Scientist: The target is a HicB family antitoxin from Pseudomonadota, or possibly one domain of it, with this sequence: MLSYPAKILKDGDFFLVSFRDFYHEEPVTQGGTYEEALAMAADWLLSVATIAKEKQEELPQPSQAKN

The starting minibinder has 89 residues: DPGIRRVRLVLEMVHEGRVYRQPVDVEIDRDDPSLVRVSLDLPPPDDVPAIYAYARAQYERRLAEARRAGDRGSRANAAFLERLLPLLD

This is the structural model for those sequences.
């Protein structure tokens, strides 16, 4: 089981998704609505984890942040 | 936990006529919905190549969308995707 915190913040015409444990919290995907961004966050994490498995690379340690 | 709203998603990915389903659990902070936690299991090894191909195509679409939007956050996302796509080959 993989579990990572993410943020979904509106910026311009999109809701941007970032993960504090990946890529210095830069936005990595987006949605046109909050709900779409939520699905895109899930899709992004699945993609990154699958790519890491295919390339035999380790994922970063997940943050245990609350709030 | 009363401070958390839980949502279950099932991602559907289609590659070469086959459907791949991935359950994902999301916890949303009730006081600040910008804060979420995304949880999933790794896909079965036999499904990995198909999901990888699906992900590459998805990132190409997302890059095109980010380029059209033009705002600062979208430009940052596009820059990330431009670095990522060559590494998927």

Where do the two meet?

Colleague: The structures and binding outcomes here are all computed predictions, and none is measured. The binder's third strand pairs with the target strand running from Leu2 to Ile8. The binder's sheet and helices gather around a target helix bearing Ala42, Leu45, Leu46 and Ile51, and its second helix also reaches the target's Tyr23, Glu26 and Val28. Each variant is compared with the best design so far, which we call the reference.

Scientist: Is L35H tolerated without loss of affinity?

Colleague: Yes, with predicted affinity essentially unchanged. Binder Leu35, on the third strand, lies against the target's Lys7 and Asn67, and histidine does the same. These neighbours are polar, which may be why a hydrophobic side chain isn't required. The starting design remains the reference.

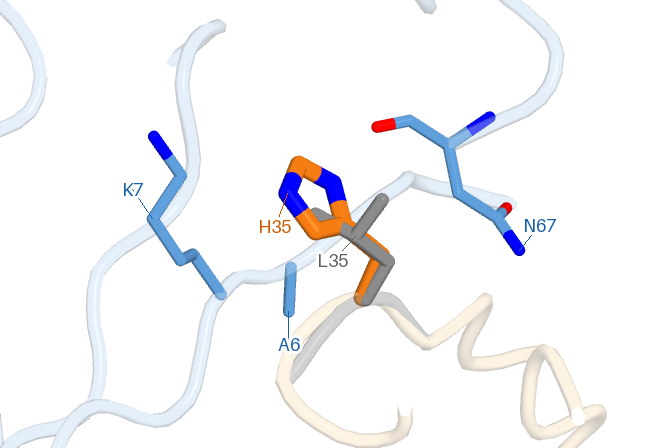
L35H beside target Ala6, Lys7 and Asn67, with the old side chain in gray, the new one in orange and target residues in blue. Dashes in these pictures mark polar contacts in a single prediction; the text counts only contacts that most of the models share.

Scientist: How's binding affected by L87Q?

Colleague: It isn't, really, in the prediction. Binder residue 87, near the end of the second helix, hydrogen bonds to target Lys55 through its backbone. Glutamine offers the same backbone and keeps that bond. Leucine stays.

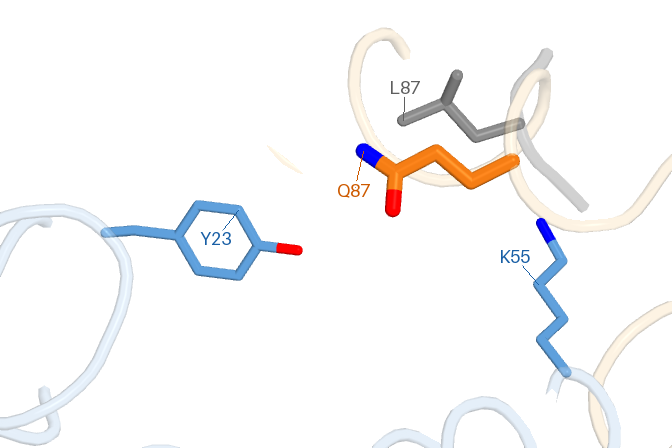
L87Q with target Tyr23 and Lys55.

Scientist: Is the L9I+A76R variant a stronger binder?

Colleague: Yes, it's predicted to be stronger. On the binder's first strand, Leu9 only grazes the target helix, whereas the beta-branched isoleucine settles against its Leu38 and Ala42. On the binder's second helix, Ala76 has no lasting contact, but the long, positive arginine forms a salt bridge with target Asp11 and lies along Leu16 and Gln30. Nearby, binder Phe80 gains contact with target Thr29 and Gln30. Either substitution could be helping, and this variant can't separate them. Both go into the new reference.

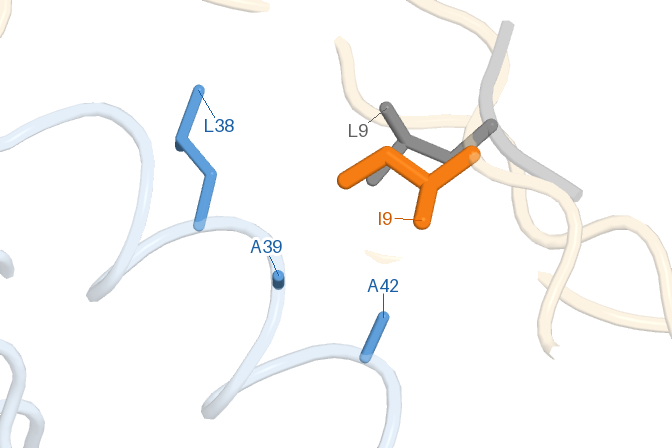
L9I with target Leu38, Ala39 and Ala42.

Scientist: Can that reference take F80K without losing affinity?

Colleague: No, predicted affinity falls. Phe80, on the binder's second helix, covers the target from Pro27 through Gln30, while lysine touches only Pro27. Binder Arg76 also leaves target Leu16, and binder Tyr59 loses hydrogen bonds to target Asp43 and Ser47. A flexible, charged side chain is probably a poor cover for the surface under that ring. Phe80 is kept.

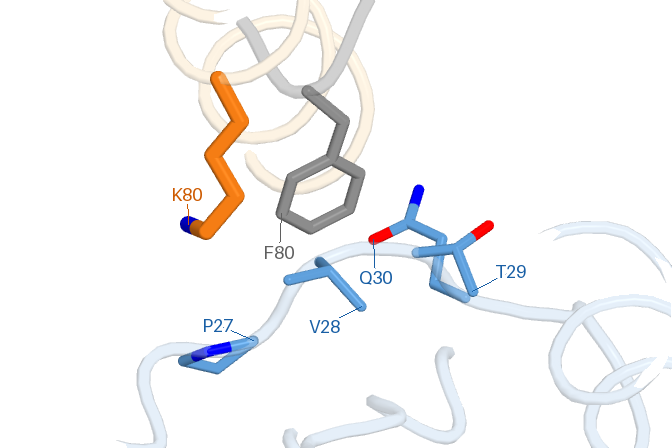
F80K with target Pro27, Val28, Thr29 and Gln30.

Scientist: What does R62Q+R83V do to binding?

Colleague: Very little, as modelled. Arg62, on the binder's first helix, has a salt bridge to target Asp43, and glutamine makes no persistent contact. On the second helix, valine keeps Arg83's contact with target Tyr23 but gives up the salt bridge to Glu26 and the hydrogen bond to Pro27's backbone. These charge pairs seem dispensable, perhaps because water competes well for them. The reference is unchanged.

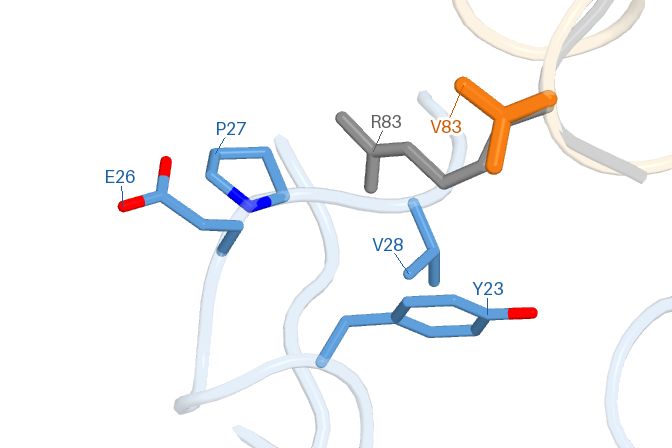
R83V with target Tyr23, Glu26, Pro27 and Val28.

Scientist: Does R5K+V48N make a stronger binder?

Colleague: No, it's predicted to be weaker. Binder position 5, on the first strand, has no stable contact with either side chain. Val48, on the binder's first helix, rests against target Lys53 and Glu54, and asparagine loses that hold. Binder Pro43 and Ile51 also come away from target Leu46 and Thr50, respectively, although the binder's loop makes new contacts nearby. Lysine and glutamate have hydrocarbon stems, which may suit valine better than a polar amide. Neither substitution is kept.

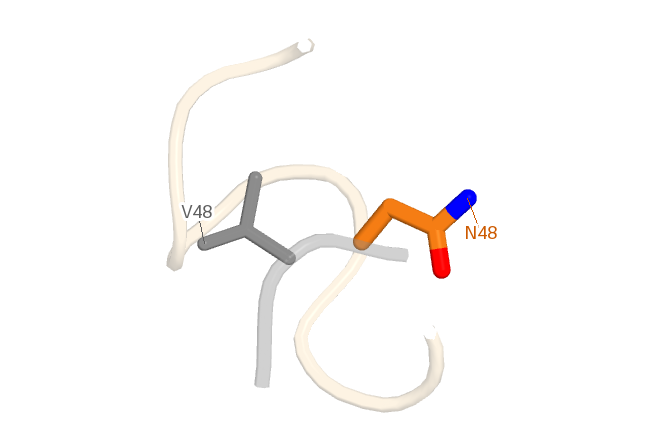
V48N, with the old binder laid onto the new pose and no target residue near enough to be drawn.

Scientist: Is R5K tolerated on its own?

Colleague: Yes, computed affinity holds steady. Lysine preserves the charge and, like arginine, has no settled contact with the target. That points to V48N as the likely cause of the pair's loss. The reference retains Arg5.

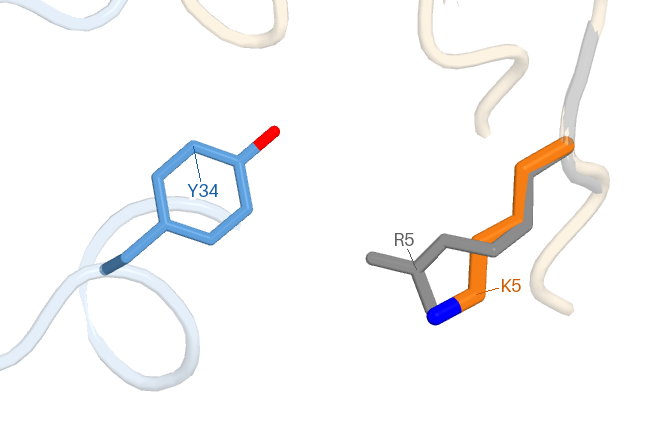
R5K with target Tyr34.

Scientist: How's binding affected by L35Q+F80M?

Colleague: Hardly at all, by prediction. Glutamine at binder position 35 only brushes the target, giving up leucine's packing against Lys7 and Asn67. Methionine at binder position 80 covers target Pro27 through Gln30, as phenylalanine does. Set beside the lysine result, this suggests that nonpolar coverage matters more there than an aromatic ring. The reference stands.

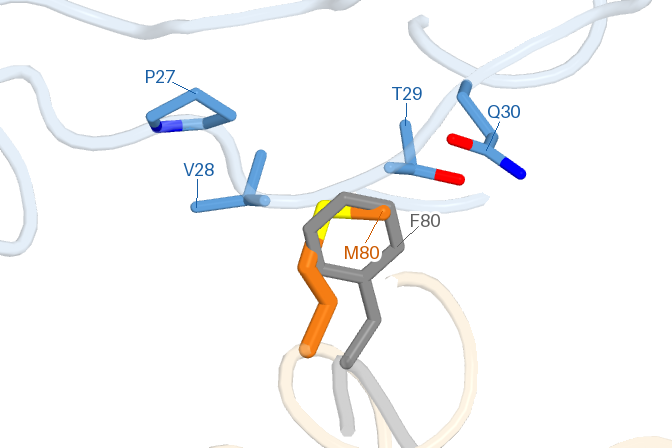
F80M with target Pro27, Val28, Thr29 and Gln30.

Scientist: Is the P33V+L40N variant a stronger binder?

Colleague: No, it's expected to bind more weakly. In the binder's loop, valine keeps Pro33's backbone hydrogen bond and packing with target Tyr34. On the third strand, Asn40 still pairs with the backbone of target Leu2, but loses leucine's contact with target Leu45 and Leu46. An amide is a poor partner for those hydrophobic side chains, so L40N is the likelier cause, though it isn't isolated. The pair is set aside.

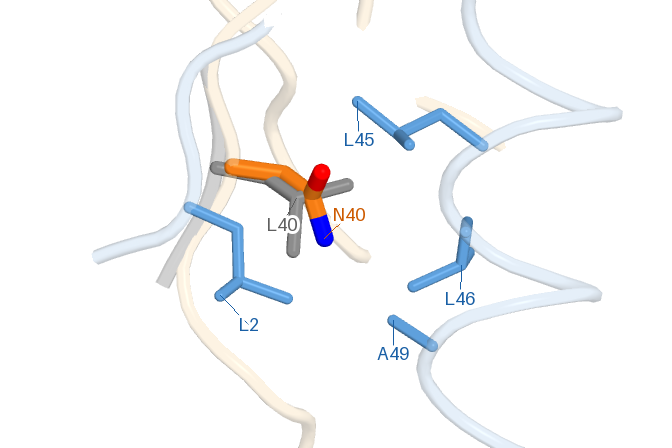
L40N with target Leu2, Leu45, Leu46 and Ala49.

Scientist: Is L87M tolerated without loss of affinity?

Colleague: Yes, modelled affinity is about the same. Methionine keeps the backbone hydrogen bond to target Lys55 and also reaches target Ile51, with no evident benefit. Leucine, glutamine and methionine all serve at this binder position, and the reference keeps leucine.

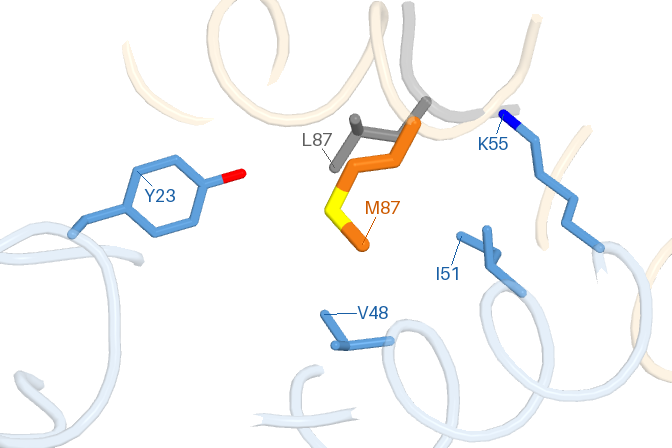
L87M with target Tyr23, Val48, Ile51 and Lys55.

Scientist: How does binding respond to F80Y?

Colleague: The prediction barely moves. Tyrosine covers the same target stretch, Pro27 through Gln30, and adds a hydrogen bond to Gln30. Meanwhile binder Asn77 loses its own bond to that residue, so one interaction may simply replace the other. Phe80 stays in the reference.

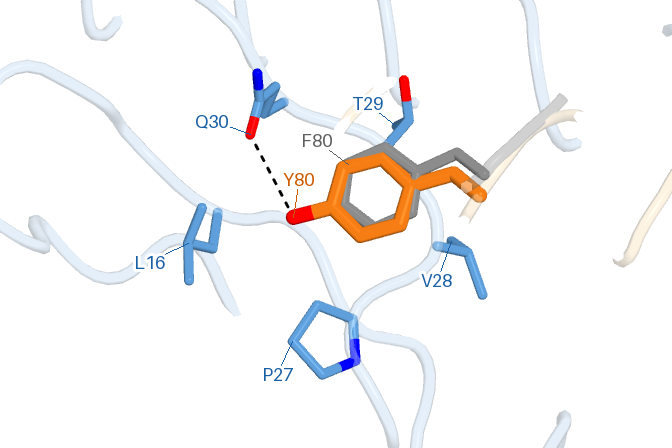
F80Y with target Leu16 and Pro27 through Gln30.

Scientist: Does the P33N variant bind more strongly?

Colleague: No, it's predicted to bind about as well. Asparagine in this binder loop preserves both the backbone hydrogen bond and the packing with target Tyr34. Proline's rigid ring appears unnecessary for that contact, but the substitution isn't carried forward.

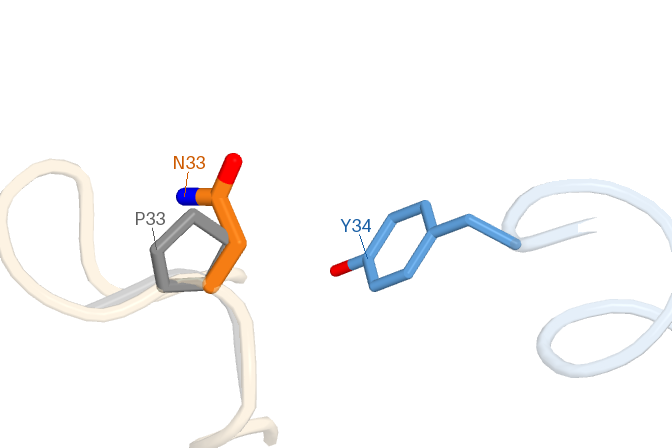
P33N with target Tyr34.

Scientist: Is V36R+N77H tolerated without loss of affinity?

Colleague: No, there's a large loss of predicted affinity. Val36, on the binder's third strand, pairs with the backbone of target Ala6 and sits against Ala6 and Ile8. Arginine keeps those contacts, but the surroundings shift: binder Ile9 leaves target Ala42, binder Ile28 leaves target Leu38, and binder Pro33 loses its bond to target Tyr34. On the second helix, histidine gives up Asn77's hydrogen bond and close contact with target Gln30.

A bulky, charged residue in a snug nonpolar spot could explain the disruption. The bond from Asn77 also disappears in both variants with methionine or tyrosine at binder position 80, at little cost, which casts more suspicion on V36R. Still, histidine could do harm of its own. Neither is kept.

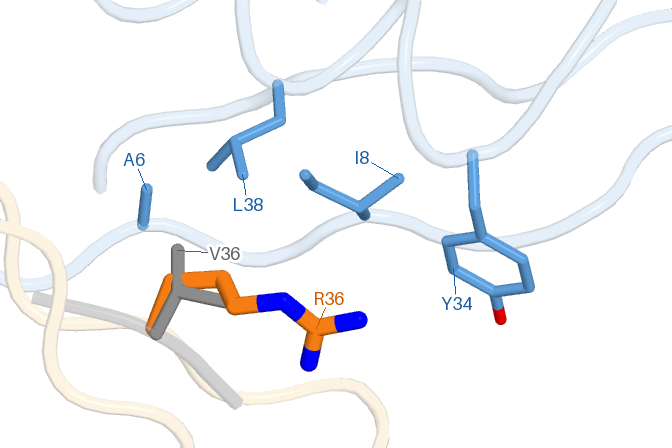
V36R with target Ala6, Ile8, Tyr34 and Leu38.

Scientist: How's binding affected by Q22L+G73W?

Colleague: It isn't much, as computed. On the binder's second strand, leucine meets target Leu46 just as Gln22 does. On the second helix, tryptophan keeps Gly73's backbone bond to target Gln30 and spreads over Phe14, Gln30, Gly31 and Gly32. The contacts don't explain why that extra coverage brings no gain. The reference stays as it is.

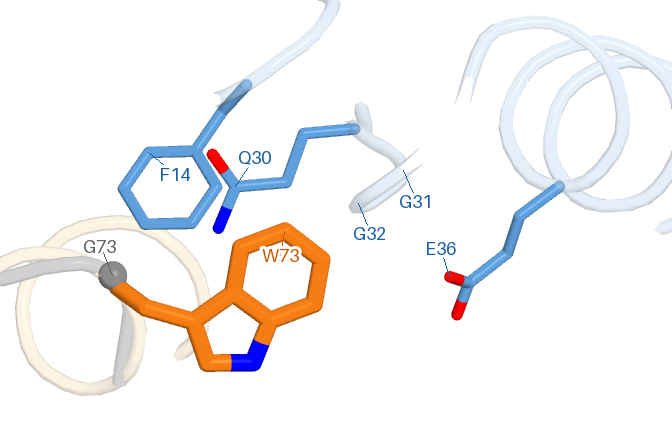
G73W with target Phe14, Gln30, Gly31, Gly32 and Glu36.

Scientist: Is the D29Y variant a stronger binder?

Colleague: No, its predicted binding is comparable. Asp29, on the binder's second strand, forms a salt bridge with target Lys66. Tyrosine still leans on that lysine but has no charge to pair with it. This looks like another salt bridge the interface can spare, though Asp29 is retained.

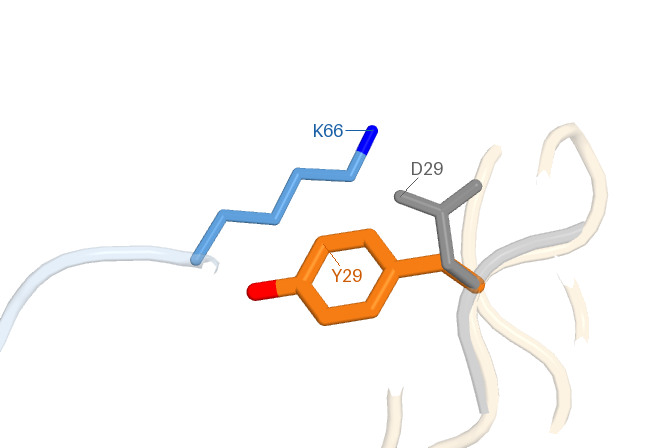
D29Y with target Lys66.

Scientist: Can the binder accept L35N without losing affinity?

Colleague: Yes, with no real change expected. Asparagine stays against target Lys7 and hydrogen bonds to it, while contact with target Asn67 goes, as does the salt bridge from binder Asp29 to target Lys66. Histidine, glutamine and asparagine are thus all accommodated at binder position 35, suggesting that this face of the strand is permissive. Leu35 remains.

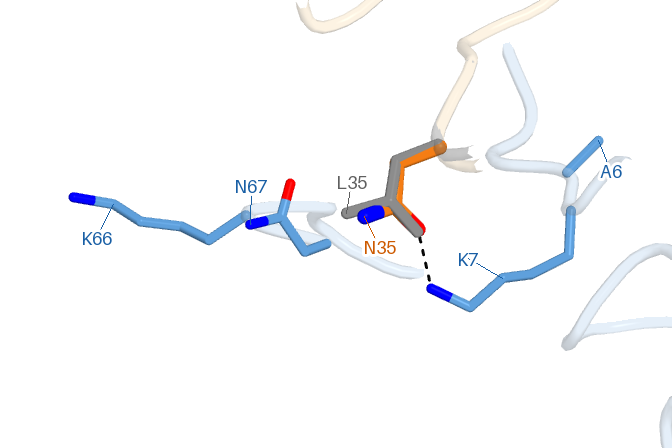
L35N with target Ala6, Lys7, Lys66 and Asn67.

Scientist: How's binding affected by L88F?

Colleague: Positively, according to the prediction. Leu88, at the end of the binder's second helix, touches target Ile51, and phenylalanine has the same partner. Binder Leu87 now joins it there, binder Tyr59 gains a hydrogen bond to the backbone of target Asp43, and binder Asp41 meets target Met1. The larger ring may fill the space beside the target's isoleucine more fully and help seat the helices. This variant becomes the reference.

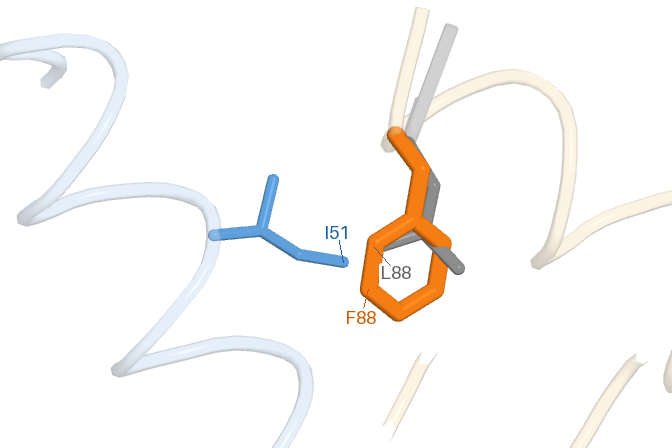
L88F with target Ile51.

Scientist: Does L42F+R76M give a stronger binder?

Colleague: No, it's modelled to bind about as well. In the loop after the binder's third strand, phenylalanine keeps Leu42's contacts with target Leu2 and Ala49 and adds Lys53. Methionine at binder position 76 still touches target Gln30, but loses arginine's hydrogen bond to it, the salt bridge to Asp11 and the contact with Leu16. A gain may offset a loss, or arginine's extra interactions may matter little. The reference keeps Leu42 and Arg76.

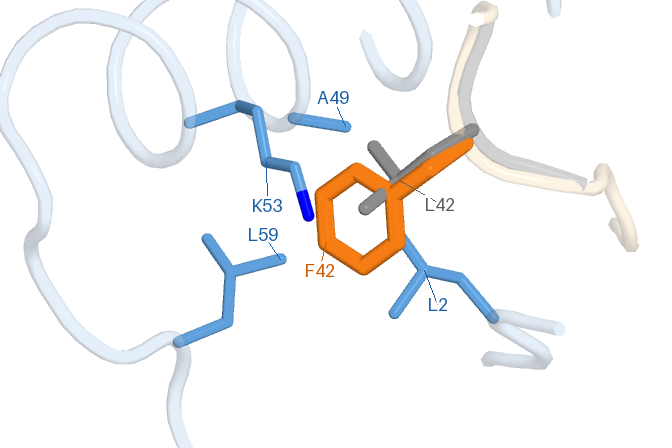
L42F with target Leu2, Ala49, Lys53 and Leu59.

Scientist: Is P33W+L40F tolerated without loss of affinity?

Colleague: Yes, predicted affinity is about level. Tryptophan at binder position 33 retains the backbone bond and packing with target Tyr34. Phenylalanine at binder position 40 preserves the strand pairing and the contacts with target Leu45 and Leu46, and adds packing against Leu2 and Ala49, while binder Leu42 loses touch with that alanine. Compared with the asparagine variant, this suggests that position 40 needs a hydrophobic side chain but has some latitude in size. The reference doesn't change.

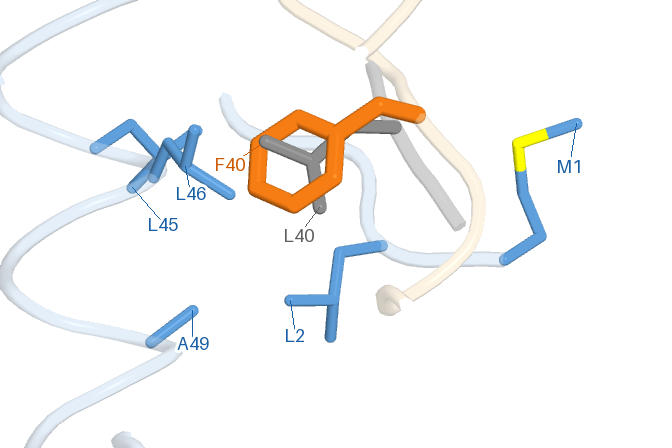
L40F with target Met1, Leu2, Leu45, Leu46 and Ala49.

Scientist: Which design comes out best overall?

Colleague: The one carrying L9I+A76R+L88F. It's predicted to bind far better than the starting design, and its interface is modelled with confidence. Its sequence is: DPGIRRVRIVLEMVHEGRVYRQPVDVEIDRDDPSLVRVSLDLPPPDDVPAIYAYARAQYERRLAEARRAGDRGSRRNAAFLERLLPLFD

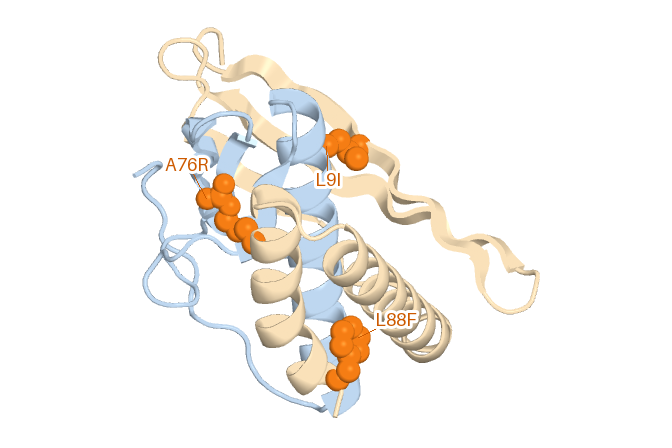
The whole final complex, with the target in pale blue, the binder in pale orange and the side chains of L9I+A76R+L88F as orange spheres.

Scientist: So what does this target want from a binder?

Colleague: The predictions favor a paired strand supported by nonpolar packing. Binder residues 34, 36, 38 and 40 bond to the backbones of target Ile8, Ala6, Tyr4 and Leu2. Along that binder strand, compact valine suits position 36, and leucine or phenylalanine suits position 40. In the binder's helices, they favor valine at 48 against target Lys53 and Glu54, phenylalanine, tyrosine or methionine at 80 across target Pro27 through Gln30, and phenylalanine at 88 against target Ile51. Binder Ile9 and Arg76 are favored as a pair, with their separate shares unresolved.

They argue against putting charged or small polar residues into those packing sites: lysine at binder position 80, very likely asparagine at 48, and probably arginine at 36 and asparagine at 40, though those last two appear only alongside other substitutions. Binder positions 33, 35 and 87 accept varied side chains, and the salt bridges from 29, 62 and 83 seem optional. Simply touching more of the target, as tryptophan at 73 does, is no assurance of better predicted binding.